TonB C-terminal domain-containing protein, from Acidobacteriota bacterium.

Target sequence: MLILFCVAPTVSAQKIQSQYTDLIGKKCKTIEEDTALYIADCPGITGYKLKVNDFDLRMSVTVIAPGGSEHRIDFDTAAFHSIGNKAEWRVKKEKDKIVPIALIIRFNVQSNPENPNDETSYLLVAKITVKEICVVDKIKFTADANVKARESADKVSSKSCLKQD

Starting nanobody sequence: QVQLQESGGGLVQAGGSLRLSCTASGRSFSNYAMGWFRQAPGKEREFVATVGFDGVSTDYADSVKGRFTISRDNAKNTVYLQMNSLKPEDTAVYYCAASEFDGPRDAEDFDYWGQGTQVTVSS

In silico complex, binder last:
């Protein structure tokens, strides 16, 4: 009686982890600063860089890919908005390399011009691929918003860029 | 902006208990994960405990697990550290900290810090 052992190759599940980089503070280098304009270079990971922009209290983050292409992450509103202090990178470990797949950035939006204390926070999820870097989700902040943002970020390959406006 | 103020430190005998409080001022306290760190003389600041936005997701350093409990009351903008079965090794300045993200354990990933409160555990 012949017993056949089928030894399937072991496939390790890719573990997606977070790394954090600064969007404010001394690890950023101010490039331009004026009354209504602020631009700073901030660190990224794995050859990516971040550029923080503030145009008249409307902040955004530009992702600079290793090849030099620039991709803007913005809430896309005329309302005043600021960003959080850190960016969250979702990364896969492939062999000896760290590969970013998504970026999560907090945006704080002042939707009511008559009450500047009326601020709503969101987590913007941007996908990072060879072909495109763009916002794929805007998640209104709740107690589980980080979990929801990471779940969205871990599925970016199936998500389309959000439309303007 | 979040400003943090610790209280409840003091001198306590080994085996005793102490409760630290940290009150936050500023809007959107519920939008931050809260943590406790400590720094003993001649040592680096170390992670003690963290609690997520929902008050349920908690994490502890191995050295305090089972003895310390972190909790938060979002209505009072306050985070607590209940410290039981205290040892002389727990002697340190204890710092309250806030992060924009659940999950971080490294001090570098916390953006706002209190001034610290001294806890001294006598033999």
């Amino acid at each position: 009686m012949l017993i056949l052992f089928c030894v399937a190759p072991t496939v390790s599940a890719q573990k997606i982890q977070s790394q954090y980089t600064d969007l404010i503070g001394k690890k950023c280098k101010t490039i331009e600063e004026d009354t209504a304009l602020y631009i700073a270079d901030c660190p990224g990971i794995t050859g990516y860089k971040l550029k923080v922009n503030d145009f008249d209290l409307r902040m955004s983050v530009t992702v600079i890919a290793p090849g030099g292409s620039e991709h803007r992450i913005d809430f896309d509103t005329a309302a005043f908005h600021s960003i959080g202090n850190k960016a969250e990178w979702r990364v896969k470990k492939e062999k000896d390399k760290i590969v970013p797949i998504a970026l999560i950035i907090r945006f704080n939006v002042q939707s009511n011009p008559e009450n500047p204390n009326d601020e709503t926070s969101y987590l913007l999820v941007a996908k990072i691929t060879v072909k495109e870097i763009c916002v794929v989700d805007k998640i209104k902040f709740t107690a589980d918003a980080n979990v929801k943002a990471r779940e969205s970020a871990d599925k970016v390959s199936s998500k389309s860029c959000l439309k303007q406006d | 902006q979040v400003q943090l103020q610790e209280s409840g430190g003091g001198l306590v005998q080994a085996g005793g208990s102490l409760r630290l409080s940290c009150t936050a001022s500023g809007r959107s306290f519920s939008n931050y994960a809260m943590g406790w760190f400590r720094q003993a003389p001649g040592k680096e600041r170390e992670f003690v405990a963290t609690v997520g936005f929902d008050g349920v997701s908690t994490d502890y350093a191995d050295s305090v697990k089972g003895r310390f409990t972190i909790s938060r009351d979002n209505a009072k903008n306050t985070v607590y550290l209940q410290m039981n079965s205290l040892k002389p090794e727990d002697t340190a300045v204890y710092y309250c900290a806030a992060s924009e993200f659940d999950g971080p354990r490294d001090a570098e990933d916390f953006d706002y810090w209190g001034q610290g409160t001294q806890v001294t555990v006598s033999s």

Everything said here about structure or binding comes from computer-predicted complexes and how favorable their interfaces look; none of it has been measured.

The first variant swaps aspartate 109 to tyrosine, in the nanobody's third binding loop, CDR3 (residues are counted straight along each chain). When this swap is applied, contact with the target should strengthen, and by a large margin. In the starting design, Asp109 rests against the target's Tyr20, a strand residue. Tyr109 keeps that contact and also reaches the target's Lys86. The likely reason is that an aromatic ring gives Tyr20 a broader, less polar partner than a small acid does. Two contacts also appear in CDR1: Arg27 hydrogen-bonds to the target's Ser82, and Asn31 to its Ser121. They may share in the gain. Tyr109 is carried forward, and this design becomes the parent.

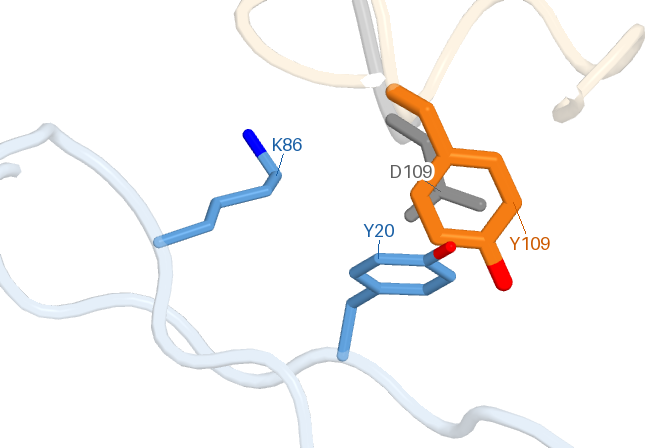
Aspartate 109 to tyrosine, with the old side chain in gray, the new one in orange and the target's Tyr20 and Lys86 in blue. The close-ups each come from a single predicted structure, whose polar contacts are dashed; the description keeps to bonds found in a majority of the models.

The next variant swaps arginine 27 to glutamate, in CDR1. The predicted binding call for this swap is a loss. In the parent, Arg27 hydrogen-bonds to the target's Ser82 and forms a salt bridge with its Glu119. Glu27 keeps neither and only grazes Asn117. Charge offers a plausible reason: an acid replaces a base close to an acidic target residue. Elsewhere, the binder's Asp102 gains a contact with the target's Asn146, while Tyr112 gives up its hydrogen bond to Asn85. The parent keeps Arg27.

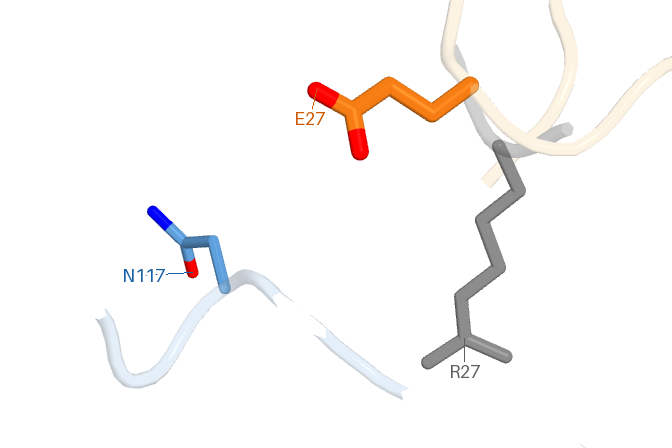
Arginine 27 to glutamate, with the old binder laid onto the new pose and the target's Asn117 drawn.

Still in CDR1, the next variant swaps asparagine 31 to leucine. Computed for this swap: tighter binding to the target, a plain improvement. Asn31 touches the target's Phe141, hydrogen-bonds to Ser121 through its side chain, and hydrogen-bonds to Arg106 through its backbone. Leu31 gives up the Ser121 bond but keeps the other two contacts. A nonpolar side chain probably suits Phe141 better than a polar amide, by enough to cover the lost hydrogen bond. Leu31 joins Tyr109 in the new parent.

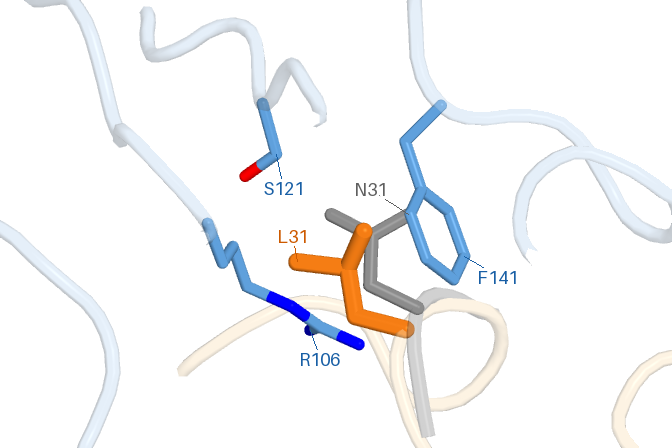
Asparagine 31 to leucine, beside the target's Arg106, Ser121 and Phe141.

The next variant swaps aspartate 111 to glutamine, near the end of CDR3. When it is applied, contact with the target should weaken. Asp111 forms a salt bridge with the target's Lys86, and it both touches and hydrogen-bonds to Asn85. Gln111 retains only the touch on Asn85. Glutamine is polar but uncharged, so it cannot replace the ionic pairing with Lys86, which is the likeliest cost. Asp111 stays in the parent.

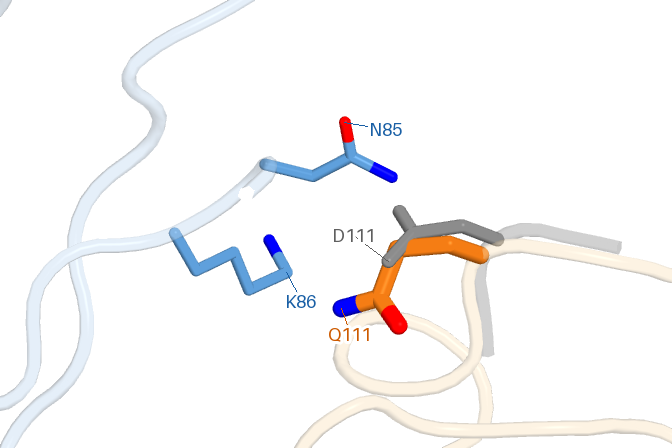
Aspartate 111 to glutamine, with the target's Asn85 and Lys86.

The next variant swaps alanine 107 to proline, also in CDR3. The predicted binding call is no change. Neither Ala107 nor Pro107 has a steady contact with the target, so a flat result is unsurprising. Proline restricts the backbone, but the loop appears to tolerate it here. With nothing gained, the parent keeps Ala107.

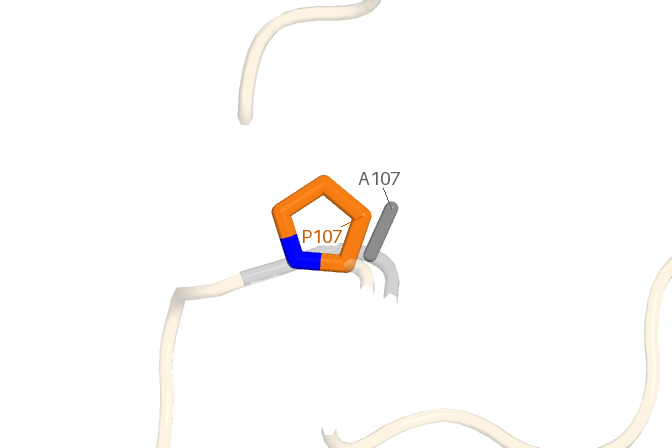
Alanine 107 to proline, a position with no target residue close enough to draw.

In CDR2, the next variant swaps phenylalanine 53 to tryptophan. Computed for this swap: much weaker binding to the target. Phe53 lies against three target residues, Phe141, Ala143 and Asn146. Trp53 still meets Phe141 and Asn146 but trades Ala143 for Ala145. Both side chains are aromatic, so the difference probably lies in size, with the bulkier ring system fitting this patch poorly. Phe53 remains in the parent.

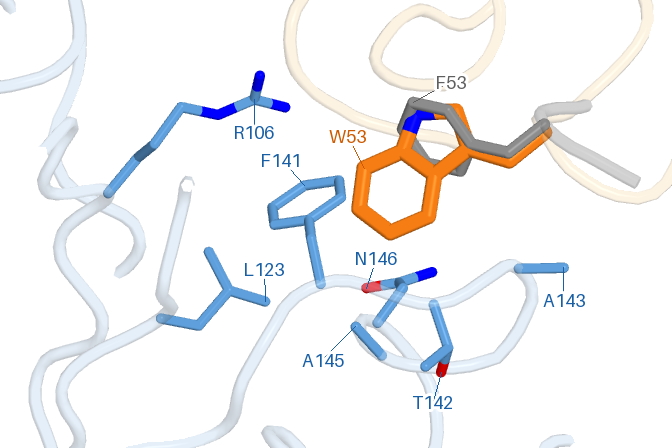
Phenylalanine 53 to tryptophan, surrounded by target residues including Phe141, Ala143, Ala145 and Asn146.

Back in CDR1, the next variant swaps leucine 31 to arginine. When it is applied, contact with the target should weaken, even though the list of contacts grows. Arg31 keeps the backbone hydrogen bond to the target's Arg106 and the contact with Phe141. It adds a salt bridge to Glu119, a hydrogen bond to that residue's backbone, and both a hydrogen bond and a touch on Ser121. The binder's Asp102 also gains a backbone hydrogen bond to Asn146. These contacts do not explain the loss. One possibility is that placing a charge beside Phe141 costs more than the new polar bonds return. Leu31 stays.

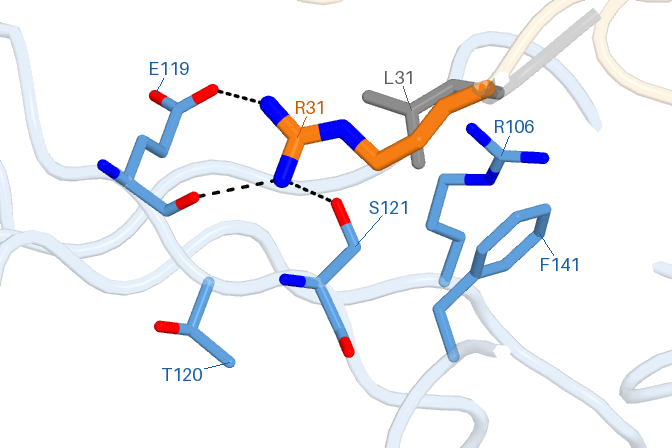
Leucine 31 to arginine, with the target's Arg106, Glu119, Ser121 and Phe141 among the residues drawn.

The next variant swaps glutamate 100 to alanine, in CDR3. The predicted binding call is a loss, and a large one. Glu100 touches the target's Gly84, Asn85 and Arg106. Its side chain hydrogen-bonds to the backbone of Asn85, and its own backbone hydrogen-bonds to Arg106. For Ala100 the prediction does not settle on a reliable arrangement, so no replacement contacts can be read. Alanine has neither the charge nor the hydrogen-bonding group of glutamate, which may be why the site suffers. The parent keeps Glu100.

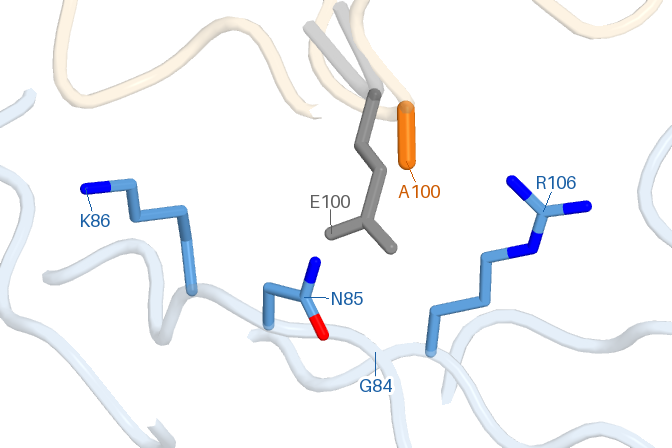
Glutamate 100 to alanine, near the target's Gly84, Asn85, Lys86 and Arg106.

Returning to CDR2, the next variant swaps phenylalanine 53 to histidine. Computed for this swap: essentially unaltered binding to the target. His53 keeps the contacts with the target's Phe141 and Ala143 but loses the one with Asn146. Elsewhere, the binder's Glu100 gains a hydrogen bond to the backbone of Lys86, and Asp102 gains a backbone hydrogen bond to Asn146. Histidine is a smaller aromatic than tryptophan, which may be why this patch accepts it. A tie does not displace the parent, so Phe53 remains.

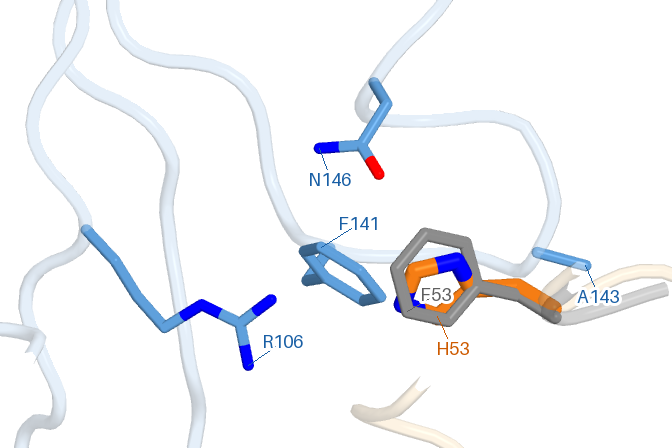
Phenylalanine 53 to histidine, with the target's Arg106, Phe141, Ala143 and Asn146.

One residue along, the next variant swaps aspartate 54 to valine. When it is applied, contact with the target should weaken. Asp54 sits at the edge of the interface, only just reaching the target's Ala143, whereas Val54 rests firmly against it. A nonpolar side chain meeting alanine would normally look helpful, so the contacts leave this loss unexplained. Asp54 stays in the parent.

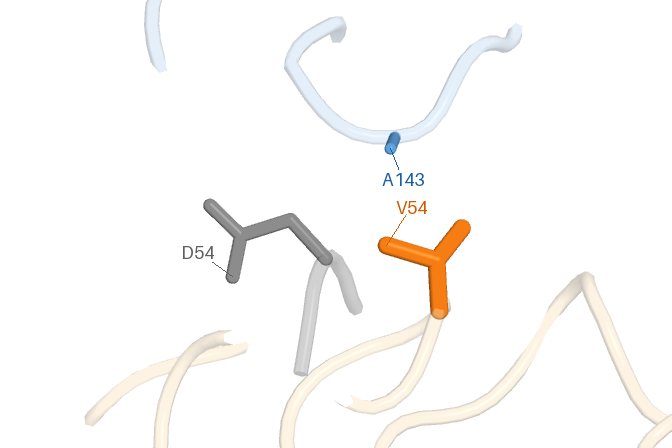
Aspartate 54 to valine, beside the target's Ala143.

The next variant swaps phenylalanine 101 to arginine, in CDR3. The predicted binding call is a loss, again a large one. Phe101 spreads over the target's Tyr20, Lys86 and Glu88; Arg101 holds on to Tyr20 alone. Neighboring contacts go too: the binder's Pro104 leaves Tyr20, and Tyr109 leaves Lys86. A likely contributor is charge, since arginine brings a second positive group toward Lys86 and gives up a nonpolar ring. Phe101 is retained.

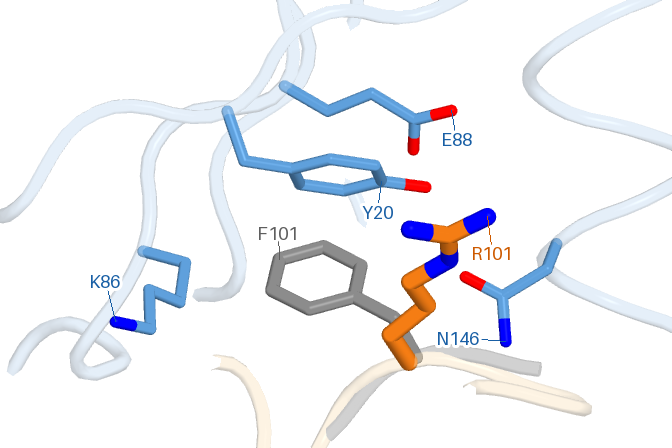
Phenylalanine 101 to arginine, with the target's Tyr20, Lys86, Glu88 and Asn146.

The next variant swaps tyrosine 109 to histidine, revisiting the first position changed. Computed for this swap: about the same binding to the target. Tyr109 touches Tyr20 and Lys86, while His109 touches only Tyr20. Histidine is also aromatic, so the preserved contact with Tyr20 may be enough to hold binding level. The parent keeps Tyr109.

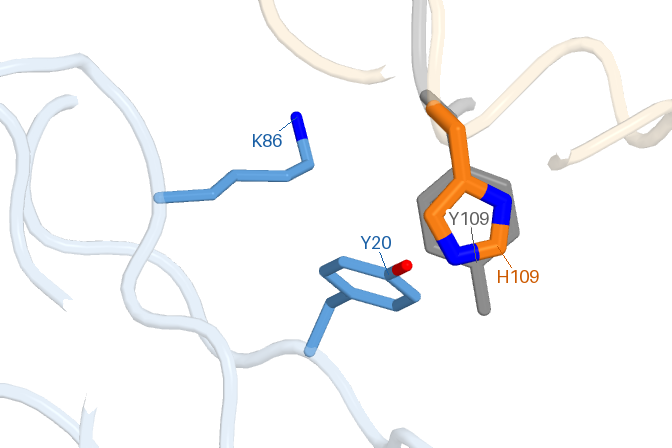
Tyrosine 109 to histidine, beside the target's Tyr20 and Lys86.

The next variant swaps glutamate 100 to arginine, reversing the charge at that position. When it is applied, contact with the target should weaken sharply. Once more the model finds no dependable placement, so the contacts of Glu100 with Gly84, Asn85 and Arg106 have no readable successor. Putting a positive side chain close to the target's Arg106 would be expected to cause repulsion. Glu100 stays.

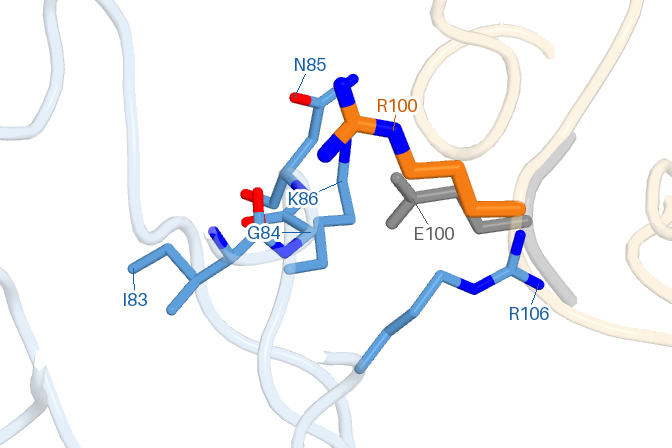
Glutamate 100 to arginine, laid onto the earlier design's pose, with the target's Gly84, Asn85 and Arg106 among the residues drawn.

At the same position, the next variant swaps glutamate 100 to threonine. The predicted binding call is a loss, as large in kind as the previous one. Threonine can still form hydrogen bonds, but the predicted pose is too uncertain to show whether it does so. It is shorter than glutamate and uncharged, and either difference could matter. The parent still carries Glu100.

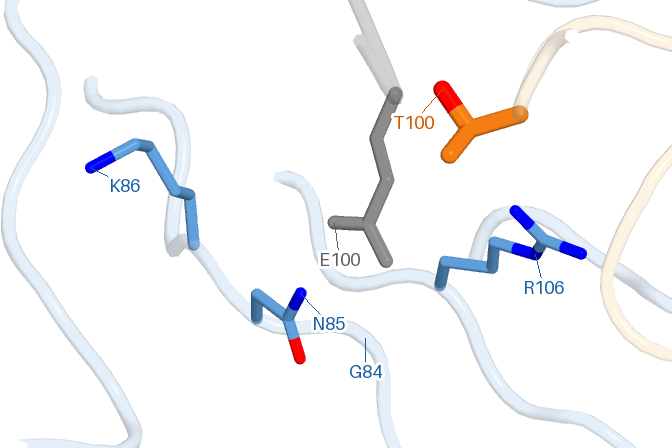
Glutamate 100 to threonine, near the target's Gly84, Asn85, Lys86 and Arg106.

The next variant swaps glutamate 108 to tyrosine, in CDR3. Computed for this swap: tighter binding to the target, a plain improvement. Glu108 contributes only a backbone hydrogen bond to the target's Lys86. Tyr108 keeps that bond, and its side chain now touches Lys86 and Asp22 and hydrogen-bonds to Asp22. Tyrosine plausibly suits the spot because it offers a broad ring and a polar hydroxyl without glutamate's negative charge near Asp22. The gain comes despite two losses, Pro104 from Tyr20 and Tyr109 from Lys86. Tyr108 is carried forward in the new parent, alongside Leu31 and Tyr109.

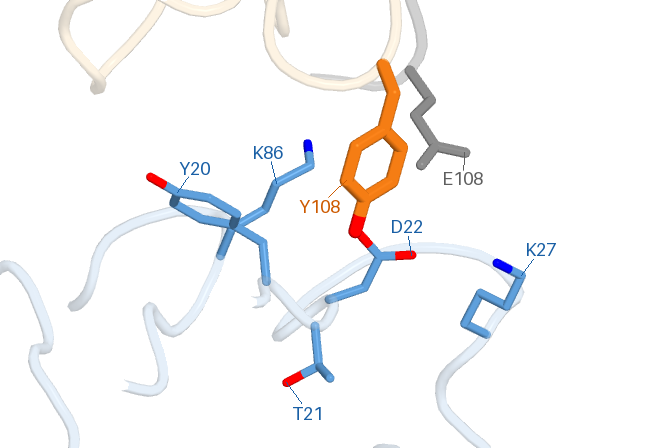
Glutamate 108 to tyrosine, with the target's Tyr20, Asp22 and Lys86 among the residues drawn.

With Tyr108 in place, the next variant swaps tyrosine 109 to valine. When it is applied, contact with the target should strengthen, again plainly. Tyr109 by now touches only Tyr20, and Val109 keeps that contact. Around it, the binder's Asp102 gains backbone hydrogen bonds to Asn146 and Arg150, and Pro104 regains Tyr20, while Leu31 loses a touch on Ser121. A smaller nonpolar side chain may leave more room for its neighbors beside Tyr108. Val109 replaces Tyr109 in the parent.

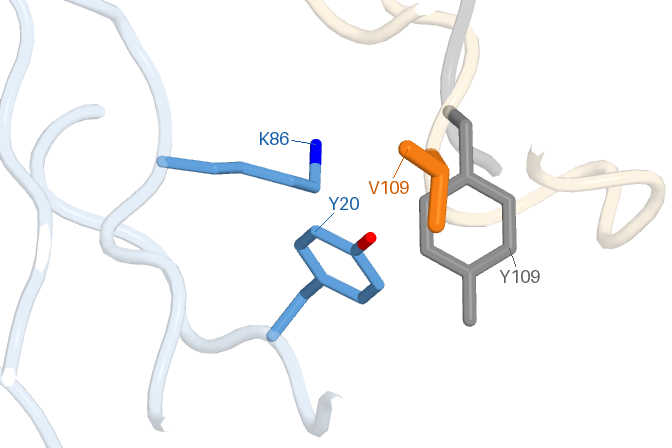
Tyrosine 109 to valine, beside the target's Tyr20 and Lys86.

The next variant swaps proline 104 to tryptophan, in the same loop. The predicted binding call is a loss, and a large one. Pro104 rests on Tyr20; Trp104 does so too, while adding a hydrogen bond to Tyr20 and a touch on Ser18. Against that, Asp102 loses its backbone hydrogen bonds to Asn146 and Arg150, and Asp54 loses Ala143. The bulk of tryptophan probably disturbs the surrounding fit more than its own contacts repay. Pro104 stays.

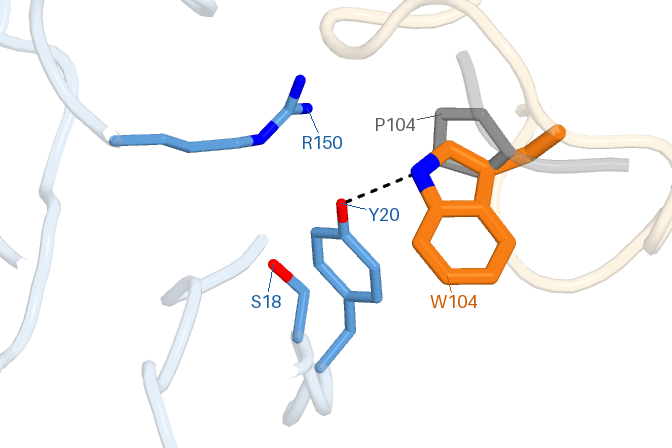
Proline 104 to tryptophan, with the target's Ser18, Tyr20 and Arg150.

The last variant swaps arginine 27 to serine, in CDR1. Computed for this swap: practically unaltered binding to the target. In the current parent Arg27 no longer has a steady contact with the target, and Ser27 has none either. Losing the positive charge seems to cost little here, whereas the earlier glutamate placed a negative one near Glu119. The parent keeps Arg27.

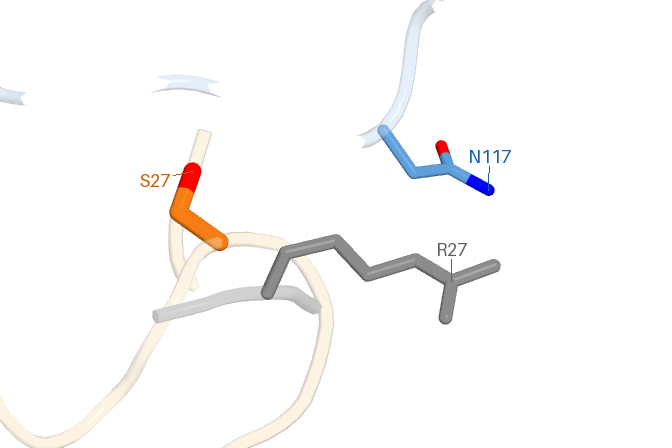
Arginine 27 to serine, near the target's Asn117.

The best design overall is therefore the parent that carries Leu31, Tyr108 and Val109, predicted to bind far better than the starting nanobody.

Final nanobody sequence: QVQLQESGGGLVQAGGSLRLSCTASGRSFSLYAMGWFRQAPGKEREFVATVGFDGVSTDYADSVKGRFTISRDNAKNTVYLQMNSLKPEDTAVYYCAASEFDGPRDAYVFDYWGQGTQVTVSS

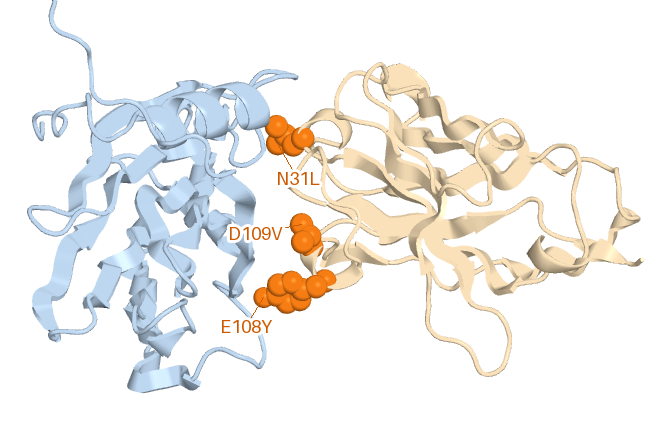
The whole final complex, with the target in pale blue, the binder in pale orange and the side chains that differ from the start shown as orange spheres.

Taken together, the predictions favor a binder that meets this target mainly through CDR3, with support from CDR1 and CDR2. Position 100 looks the least forgiving: glutamate serves it beside Asn85 and Arg106, and alanine, threonine and arginine all fare much worse. Position 111 favors an acid that can pair with Lys86. Position 101 favors phenylalanine across Tyr20, Lys86 and Glu88, and arginine is a poor substitute.

Next to Tyr20, position 109 favors a side chain less polar than aspartate. Tyrosine and histidine come out level, and valine does better once Tyr108 is present; valine beside the original Glu108 is untested. Position 108 favors tyrosine, which can reach Asp22 and Lys86. Position 104 favors compact proline over tryptophan.

Around Phe141, position 31 favors leucine over both asparagine and arginine, and position 53 favors a modest aromatic, with phenylalanine and histidine level and tryptophan too large. Aspartate is the better choice at position 54, though the reason is unclear. Positions 27 and 107 leave more freedom, provided 27 does not become acidic. Above all, the predictions warn against oversized side chains at 53 and 104, against positive charge at 31, 100 and 101, and against judging a swap by its number of contacts, since arginine 31 and tryptophan 104 both add contacts and still lose ground.